# Reshaping a minibinder against an ATP-grasp domain-containing protein

The starting design was a 63-residue minibinder that laid two helices against an ATP-grasp domain-containing protein. All structures and binding effects described here were computed, and none was measured.

Target sequence: MNGKEYLIELTNAQFPVIPTIETLDSLDKLPNVETYIVKPKDGADSIGLEFVTKDELIDKFDPESKNTLVQPFINFEYEVSFYFIDKEFQYALYAPDKEQRWELKEYSPTEEDLTFANKFIEWNNLDWGIQRVDACRNEQGELLLVELEDLNPYLSLLELSDETLKNFVEAMKKSLLKTLQLKFEFFL

Starting binder: SAQEELRKRIRYTEGLIRQIRRDAEEAQDMGNNGDVGMYIKAEILQDLLNFLKDVLAYLESLA

Here is the predicted structure of the unmutated complex.
Amino acid sequence: MNGKEYLIELTNAQFPVIPTIETLDSLDKLPNVETYIVKPKDGADSIGLEFVTKDELIDKFDPESKNTLVQPFINFEYEVSFYFIDKEFQYALYAPDKEQRWELKEYSPTEEDLTFANKFIEWNNLDWGIQRVDACRNEQGELLLVELEDLNPYLSLLELSDETLKNFVEAMKKSLLKTLQLKFEFFL
Amino acid sequence: SAQEELRKRIRYTEGLIRQIRRDAEEAQDMGNNGDVGMYIKAEILQDLLNFLKDVLAYLESLA
Repeated sequence: MNGKEYLIELTNAQFPVIPTIETLDSLDKLPNVETYIVKPKDGADSIGLEFVTKDELIDKFDPESKNTLVQPFINFEYEVSFYFIDKEFQYALYAPDKEQRWELKEYSPTEEDLTFANKFIEWNNLDWGIQRVDACRNEQGELLLVELEDLNPYLSLLELSDETLKNFVEAMKKSLLKTLQLKFEFFL
Repeated sequence: SAQEELRKRIRYTEGLIRQIRRDAEEAQDMGNNGDVGMYIKAEILQDLLNFLKDVLAYLESLA
């Protein structure tokens, strides 16, 4: 994904994402919350974030800004990431302590969790490759998409059990062999 | 191109193996003999790396 503009598209299509807008004309698409996040479209995670009240947002938002997104602040229970190869789920990792987001553990998704994640895999509709669906669990128990990574995502492979890592490696090999077979068939 | 994507995967896998090597060195500097899990993961990733390199070499031989 190039930047975060796809979150605006998904918001408009009413997908279960953190609602994201680029103009205050669309403010009615955001829930009414005490705190909003203003962030650059193309910035790295957490860089350039501003936390503002609704009044501060309305007063300070630069309508001529071309690189700014607005989201509601979501008070979440935890973050979880789902990893796919060629639209097939492989493993999930979560951060059980939101104060220590880098301490990841394997997560066992429910069928509802996988249905959620598959919505974005199907929407993105890539024939092959590795994708990571980053989500947060809100206080109501719902998953919301934070980010979809489809270009060489960090895989956190060293956080996996040996068995999960081995299974992932075998799935990557199978995916690559399948892709090579398809390309060979096109040349015949 | 498939070859460019494969080279990116190779570099990423090599980076992970280097990270394991650095982590093992840090553990030794702190008086630990390394985690058995580090060596197992390095072996699994080395197997992947060897496979990716073989596929790349095959694709380059067709050029």

Residues numbered up to 63 are the binder's throughout, and those above 100 are the target's. On helix 1, Glu5 rested on Trp128, while Tyr12, Leu16, Gln19 and Ile20 followed the target loop from Tyr154 to Leu158. Helix 2 ran along a target helix, with Ile44, Leu48, Phe51, Val55 and Leu59 covering a largely hydrophobic stripe from Leu165 to Leu180. Lys41 and Asp47 formed salt bridges with Asp162 and Lys173, respectively. Each round applied changes to the best design so far, the incumbent.

## Round 1: K8G, I40R, F51I

Lys8 grazed Asn152, Ile40 leaned on Asp162, and Phe51 covered Lys173, Leu176 and Leu177. The combination was predicted to be strongly unfavorable for binding and was dropped. No reliable pose emerged, leaving no contacts from which to apportion the loss.

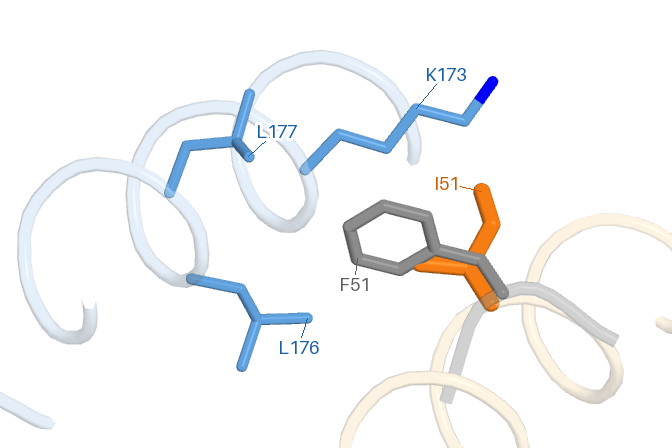
F51I beside target Lys173, Leu176 and Leu177, with the old side chain gray, the new one orange and target residues blue. Throughout, dashed lines are the polar contacts of just the one model drawn; the description keeps to bonds found in a majority of the models.

## Round 2: F51Q

Here only Phe51 changed, trading its ring against Lys173, Leu176 and Leu177 for an amide. Predicted binding went down sharply, and the starting design stayed. Again the binder could not be placed with confidence. In this background, the ring's packing on the leucines probably supplied something glutamine could not.

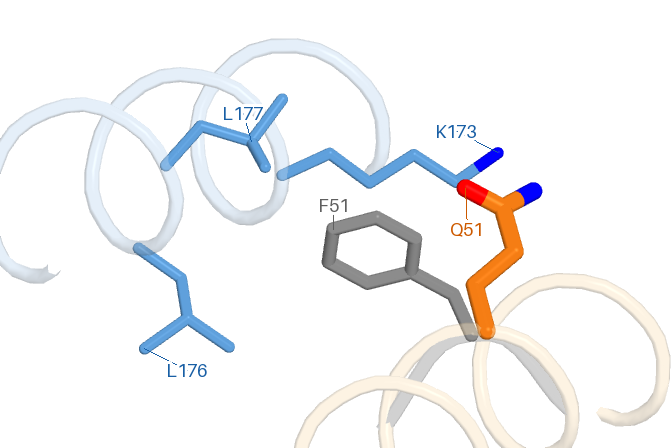
F51Q, laid onto the earlier pose, with target Lys173, Leu176 and Leu177.

## Round 3: K41N, L45I, L52V

Besides pairing with Asp162, Lys41 lay across Leu158 and Leu165 and hydrogen-bonded to the Leu160 backbone. Leu45 brushed Leu157, Leu158 and Leu165, and Leu52 brushed Leu176. All told, the variant was expected to bind more weakly, and it was set aside.

The pose shifted, putting Asn41 and Ile45 on Val169 and Val52 on Leu180, while Tyr12 lost Leu155 and Leu16 lost Leu157. Removing the lysine may have let the binder slide, though that change was not isolated.

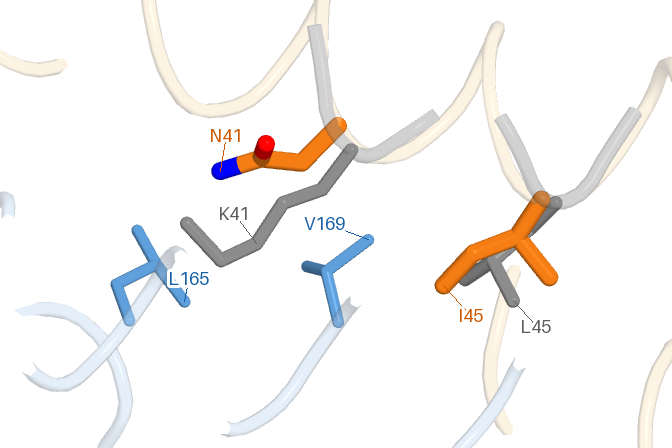
K41N and L45I near target Leu165 and Val169, with the old binder laid onto the new pose.

## Round 4: K41M

This change kept a long side chain but removed the amino group that engaged Leu160 and Asp162. Placed in the incumbent, K41M shifted predicted binding very unfavorably and was discarded. It gave no dependable pose. Methionine can mimic lysine's aliphatic stem, so the charged, hydrogen-bonding tip was probably what mattered.

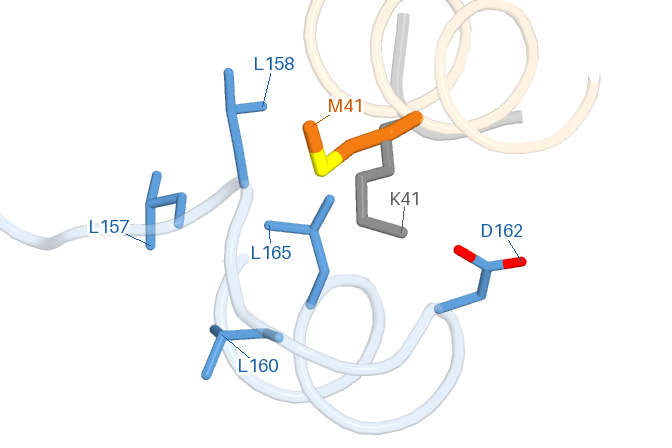
K41M, laid onto the earlier pose, with target Leu158, Leu160, Asp162 and Leu165.

## Round 5: K8T, K41F, I44V

Lys8 sat at the edge of Asn152, Lys41 held Leu160 and Asp162, and Ile44 nestled among Leu165, Lys166 and Val169. The set was computed to be strongly unfavorable for binding and was not kept.

The binder docked differently, with Thr8 on Trp128, Phe41 on Val169 and Val44 on Lys173. That again fitted the idea that Lys41 set the register of helix 2.

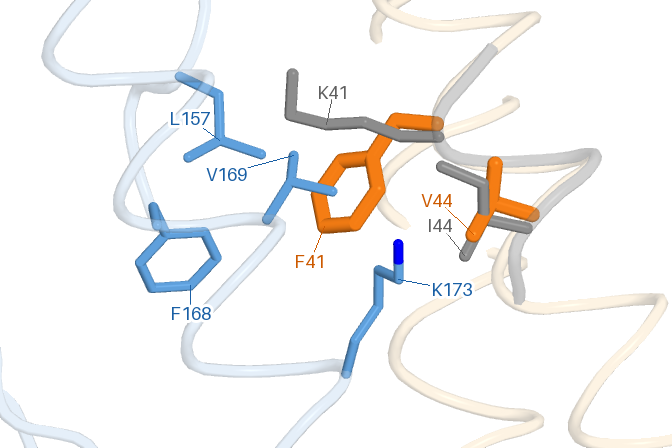
K41F and I44V near target Leu157, Phe168, Val169 and Lys173, with the old binder laid onto the new pose.

## Round 6: G37K, I40H, L45F

Gly37 just reached Asp162, Ile40 rested on it, and Leu45 skimmed Leu157, Leu158 and Leu165. Modelled binding went down, so the incumbent stood.

Lys37 found no steady partner, His40 stayed on Asp162, and Phe45 pressed against Leu157 and Leu165. The ring may have crowded that space, but the contacts did not clearly explain the loss.

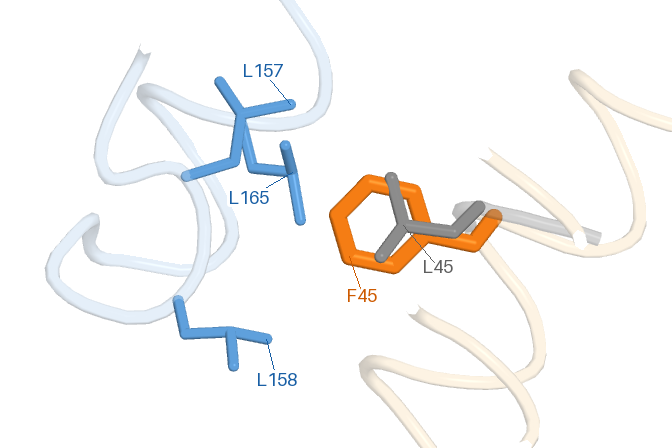
L45F with target Leu157, Leu158 and Leu165.

## Round 7: D54N

Asp54, on helix 2, had no persistent contact with the target. The D54N variant was predicted to bind more strongly and became the incumbent.

Asn54 made no steady contact either, and the packing of Tyr12 on Leu155 and Lys41 on Leu158 lapsed. Removing a negative charge may have helped indirectly, but the contacts offered no explanation.

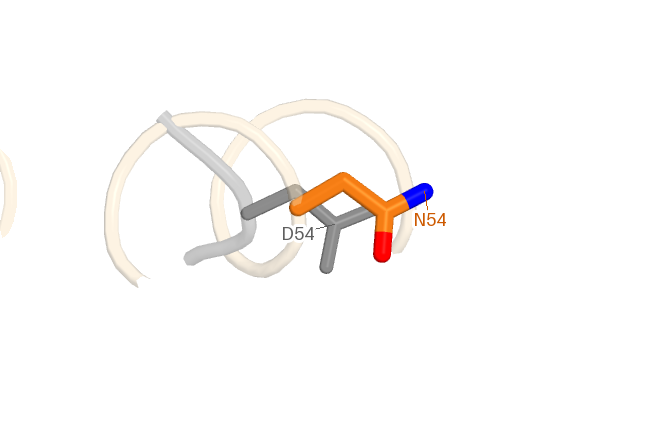
D54N, with no target residue close enough to draw.

## Round 8: A2M, D47E, F51I

Ala2 grazed Lys183, Asp47 paired with Lys173 near the like-charged Glu170, and Phe51 covered Lys173, Leu176 and Leu177. In the incumbent, these changes shifted predicted binding favorably, and all were carried forward.

Met2 reached Trp128, Thr179 and Leu180, Glu47 lay on Val169, and Ile51 met Lys173 and Phe187. Arg9 also gained contacts with Pro153 and Leu155. Methionine filling a hydrophobic patch beyond alanine's reach was a plausible contributor, although the credit belonged to the set.

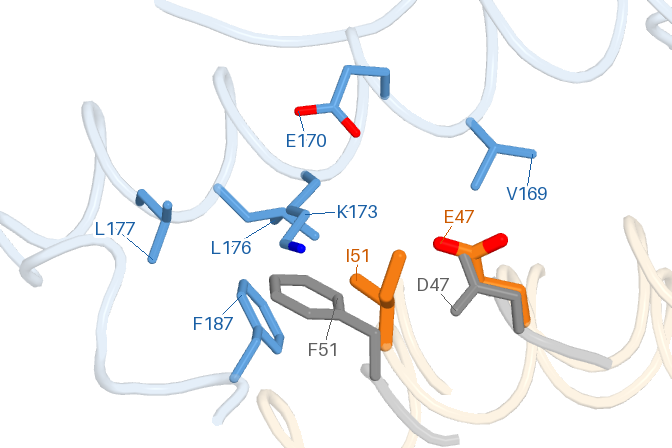
F51I and D47E with target Val169, Glu170, Lys173, Leu176, Leu177 and Phe187.

## Round 9: R9K, I40K, V55I

Arg9 hydrogen-bonded to Asn152 and the Pro153 backbone and touched Leu155. Ile40 sat on Asp162, and Val55 on Leu176 and Phe187. The trio was predicted to be strongly unfavorable for binding and was rejected. Although two changes were conservative, no trustworthy pose remained, and the cause stayed unresolved.

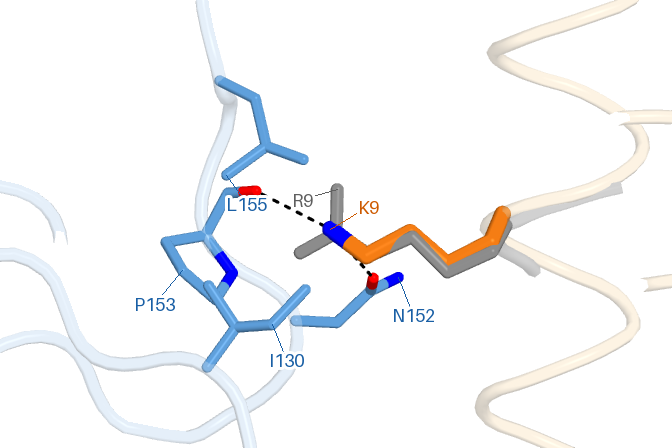
R9K with target Ile130, Asn152, Pro153 and Leu155.

## Round 10: Y12F, I20A, Y58I

Tyr12 lay against Tyr154 and Leu157, Ile20 against Leu158, and Tyr58 against Leu182 and Phe186. Computed binding stayed about level, and the incumbent was retained.

Phe12 lost steady contact, Ala20 scarcely reached Leu158, and Ile58 moved to Leu180. New packing by Gln19 on Leu158, Val55 on Leu180 and Leu59 on Lys183 may have compensated.

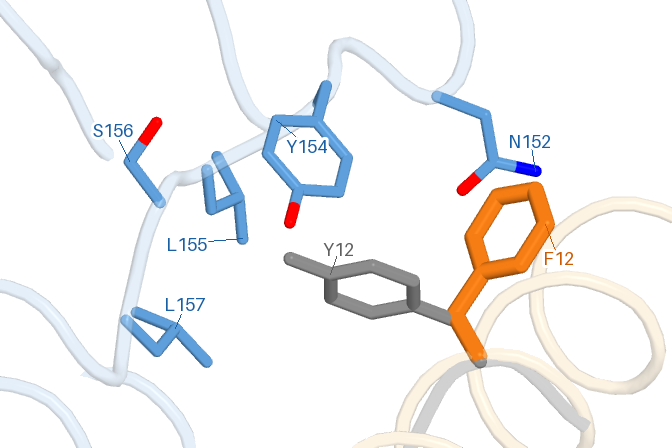
Y12F with target Asn152 and Tyr154 through Leu157.

## Round 11: M2Y

Met2 occupied the patch formed by Trp128, Thr179 and Leu180. All told, the M2Y variant was expected to bind more weakly, so methionine stayed.

Tyr2 kept Trp128 and Thr179 but exchanged Leu180 for Leu176. Meanwhile Ile51 and Val55 lost Phe187, and Tyr58 lost Leu182. The rigid ring seemingly fitted at the expense of packing around the target's C-terminal end.

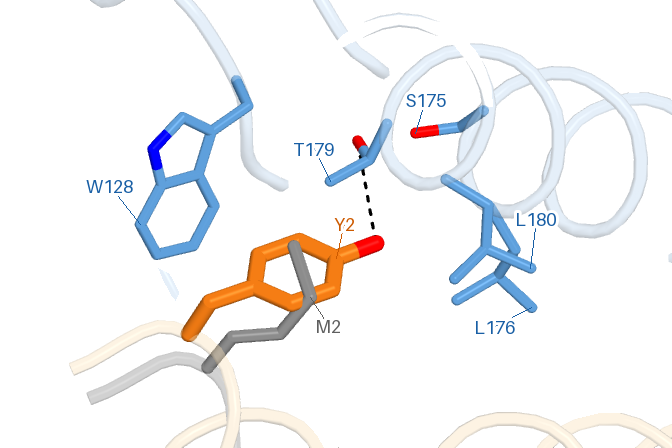
M2Y with target Trp128, Leu176, Thr179 and Leu180.

## Round 12: K8G, R9H, A63Q

Lys8 rested on Asn152, Arg9 hydrogen-bonded to Asn152 and Pro153, and the terminal Ala63 had no steady partner. Together the changes shifted predicted binding favorably, giving a new incumbent.

Gly8 only grazed Asn152, His9 lightly touched Ile130, Asn152 and Met172, and Gln63 stayed free. However, Glu5 gained Trp128 and Asn152, and Tyr12 gained a hydrogen bond to the Leu157 backbone. Shorter side chains perhaps let helix 1 settle better against the loop.

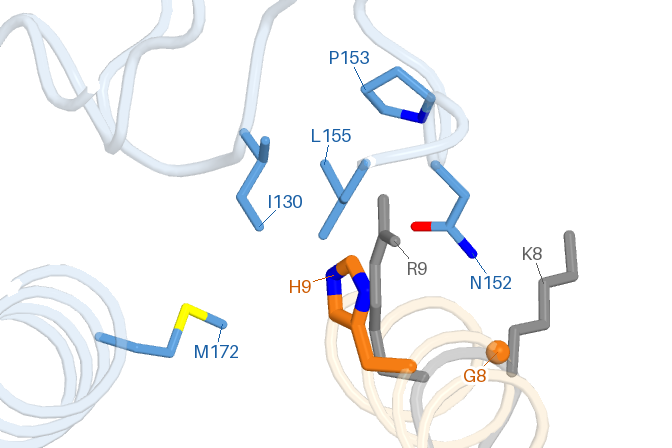
R9H and K8G with target Ile130, Asn152, Pro153, Leu155 and Met172.

## Round 13: M2I, I40V, L52E

Met2 spanned Trp128 and Leu180, Ile40 touched Asp162, and Leu52 brushed Met172 and Leu176. The set was computed to be highly unfavorable for binding and was dropped.

Ile2 reached Trp128 and Thr179 but not Leu180, Val40 kept Asp162, and Glu52 remained beside Met172 and Leu176. A carboxylate in those nonpolar surroundings was probably costly, though the altered fit at position 2 could also have contributed.

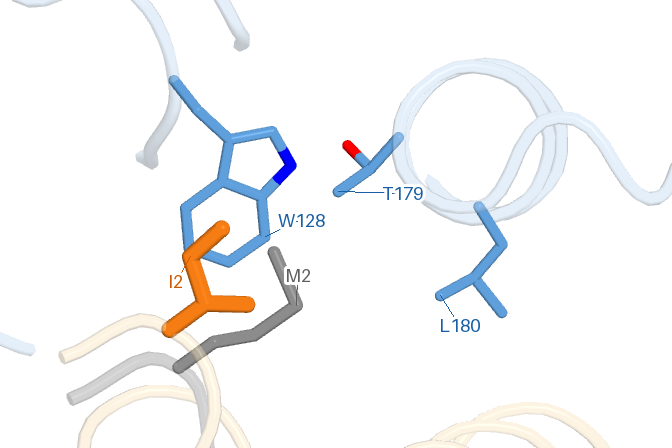
M2I with target Trp128, Thr179 and Leu180.

## Round 14: I20V, I40R, I51S

These isoleucines lay on Leu158, on Asp162, and on Lys173 and Phe187, respectively. Predicted binding essentially stayed put, and so did the incumbent.

Val20 and Ser51 kept the same partners, Arg40 formed a salt bridge with Asp162, and Glu47 formed one with Lys173. Either position 51 depended less on bulk than it had at the start, or the new ion pairs offset a loss.

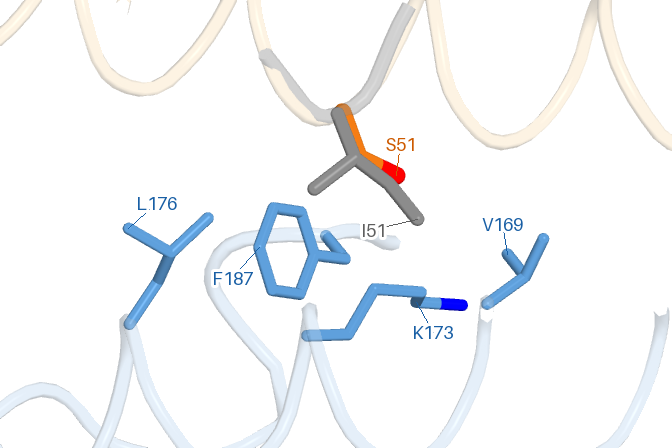
I51S with target Val169, Lys173, Leu176 and Phe187.

## Round 15: I40R

Ile40, resting on Asp162, was now changed alone. The variant was predicted to bind much the same and was not adopted.

Arg40 lay against Asp162 but also near the positive Lys166, so attraction and repulsion may have cancelled. Every change from round 1 had now appeared in a variant that held level or improved, suggesting that their effects depended on the surrounding sequence.

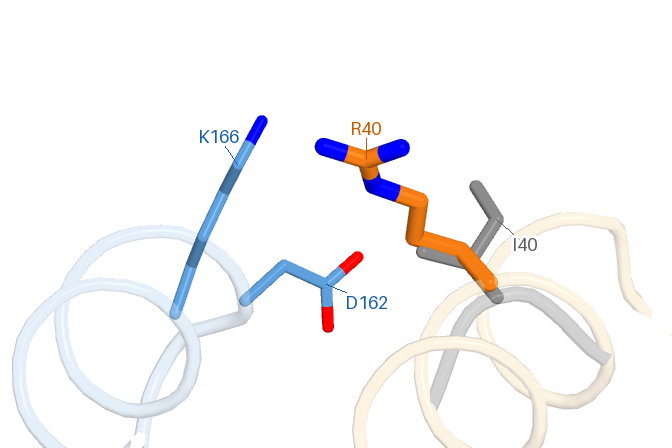
I40R with target Asp162 and Lys166.

## Round 16: T13V, I17V, E25Q

Thr13, Ile17 and Glu25, all on helix 1, had no lasting target contacts. Placed in the incumbent, the changes left modelled binding about where it was and were not kept. The new side chains also stayed off the target, which probably explained the indifference.

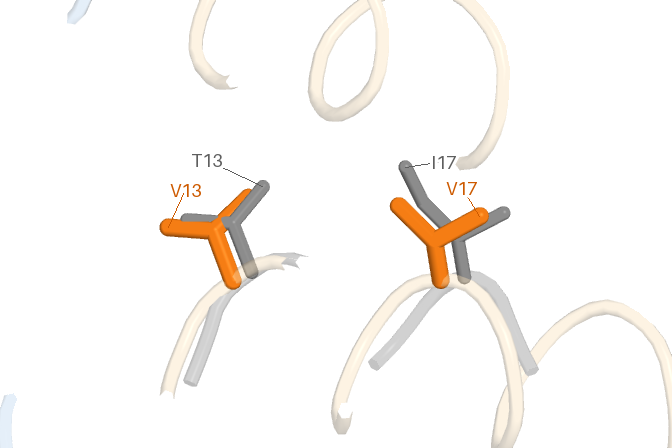
T13V and I17V, with no target residue near enough to show.

## Round 17: E5A, H9Q, T13V

Glu5 lay on Trp128 and Asn152, His9 skimmed Ile130, Asn152 and Met172, and Thr13 had no target partner. The set was predicted to be roughly neutral for binding, and the incumbent remained.

Ala5 kept Trp128 and hydrogen-bonded through its backbone to Asn152, which Gln9 also engaged. The glutamate's charge therefore looked dispensable in this combination.

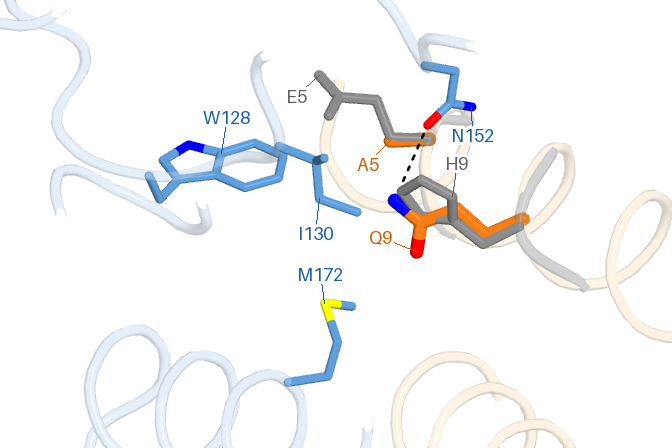
E5A and H9Q with target Trp128, Ile130, Asn152 and Met172.

## Round 18: H9T, Y12W, Y58I

His9 lightly touched Ile130, Asn152 and Met172, and Tyr58 rested on Leu182 and Phe186. Tyr12 lay along Tyr154, Leu155 and Leu157, hydrogen-bonding to the backbone of Ser156 and Leu157. Predicted binding fell steeply, and the variant was rejected.

Trp12 retained only Tyr154, Thr9 grazed Ile130 and Asn152, and Ile58 moved to Leu180. Round 10 had tolerated both Y58I and loss of the Tyr12 hydroxyl, so the indole's bulk was a reasonable suspect, though it was never tested alone.

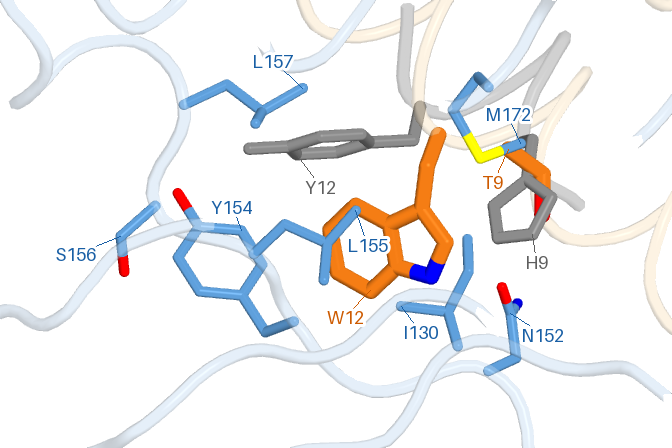
Y12W and H9T with target Ile130, Asn152, Tyr154 through Leu157, and Met172.

## The final design

The best design came from round 12 and carried A2M, K8G, R9H, D47E, F51I, D54N and A63Q. It was predicted to bind far better than the start, with a confidently modelled interface in which Asn54 now touched Phe187.

Final binder: SMQEELRGHIRYTEGLIRQIRRDAEEAQDMGNNGDVGMYIKAEILQELLNILKNVLAYLESLQ

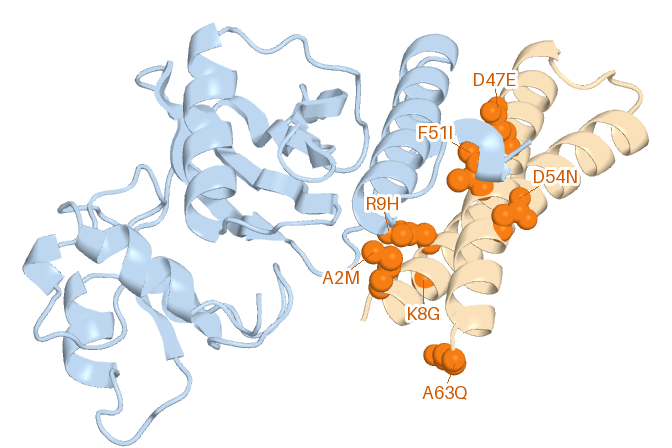
The final complex, with the target pale blue, the binder pale orange and side chains that differ from the start as orange spheres.

## What this target wants

The predictions most clearly favored lysine at binder position 41, engaging target Asp162 and the Leu160 backbone. Every variant that replaced it fared worse. They also favored flexible methionine at position 2, against Trp128 and Leu180. Tyrosine at 12 suited the target loop, with Leu16 and Ile20 covering its leucines, although phenylalanine was tolerated in one combination.

Along helix 2, the favored design matched the target's hydrophobic stripe with aliphatic residues at 44, 45, 48, 55 and 59, while Tyr58 reached Leu182 and Phe186. Asparagine was preferred to aspartate at 54. Position 51 depended on context: glutamine was very costly at the start, whereas isoleucine and serine were accommodated later alongside other changes. Gly8 and His9 were likewise favored only as part of a set, and positions 5, 13, 17, 20, 25 and 40 showed some latitude.

The predictions argued against removing the charge at 41 or placing tyrosine at 2. Less certainly, because these changes came with others, they also disfavored tryptophan at 12, phenylalanine at 45 and an acid at 52.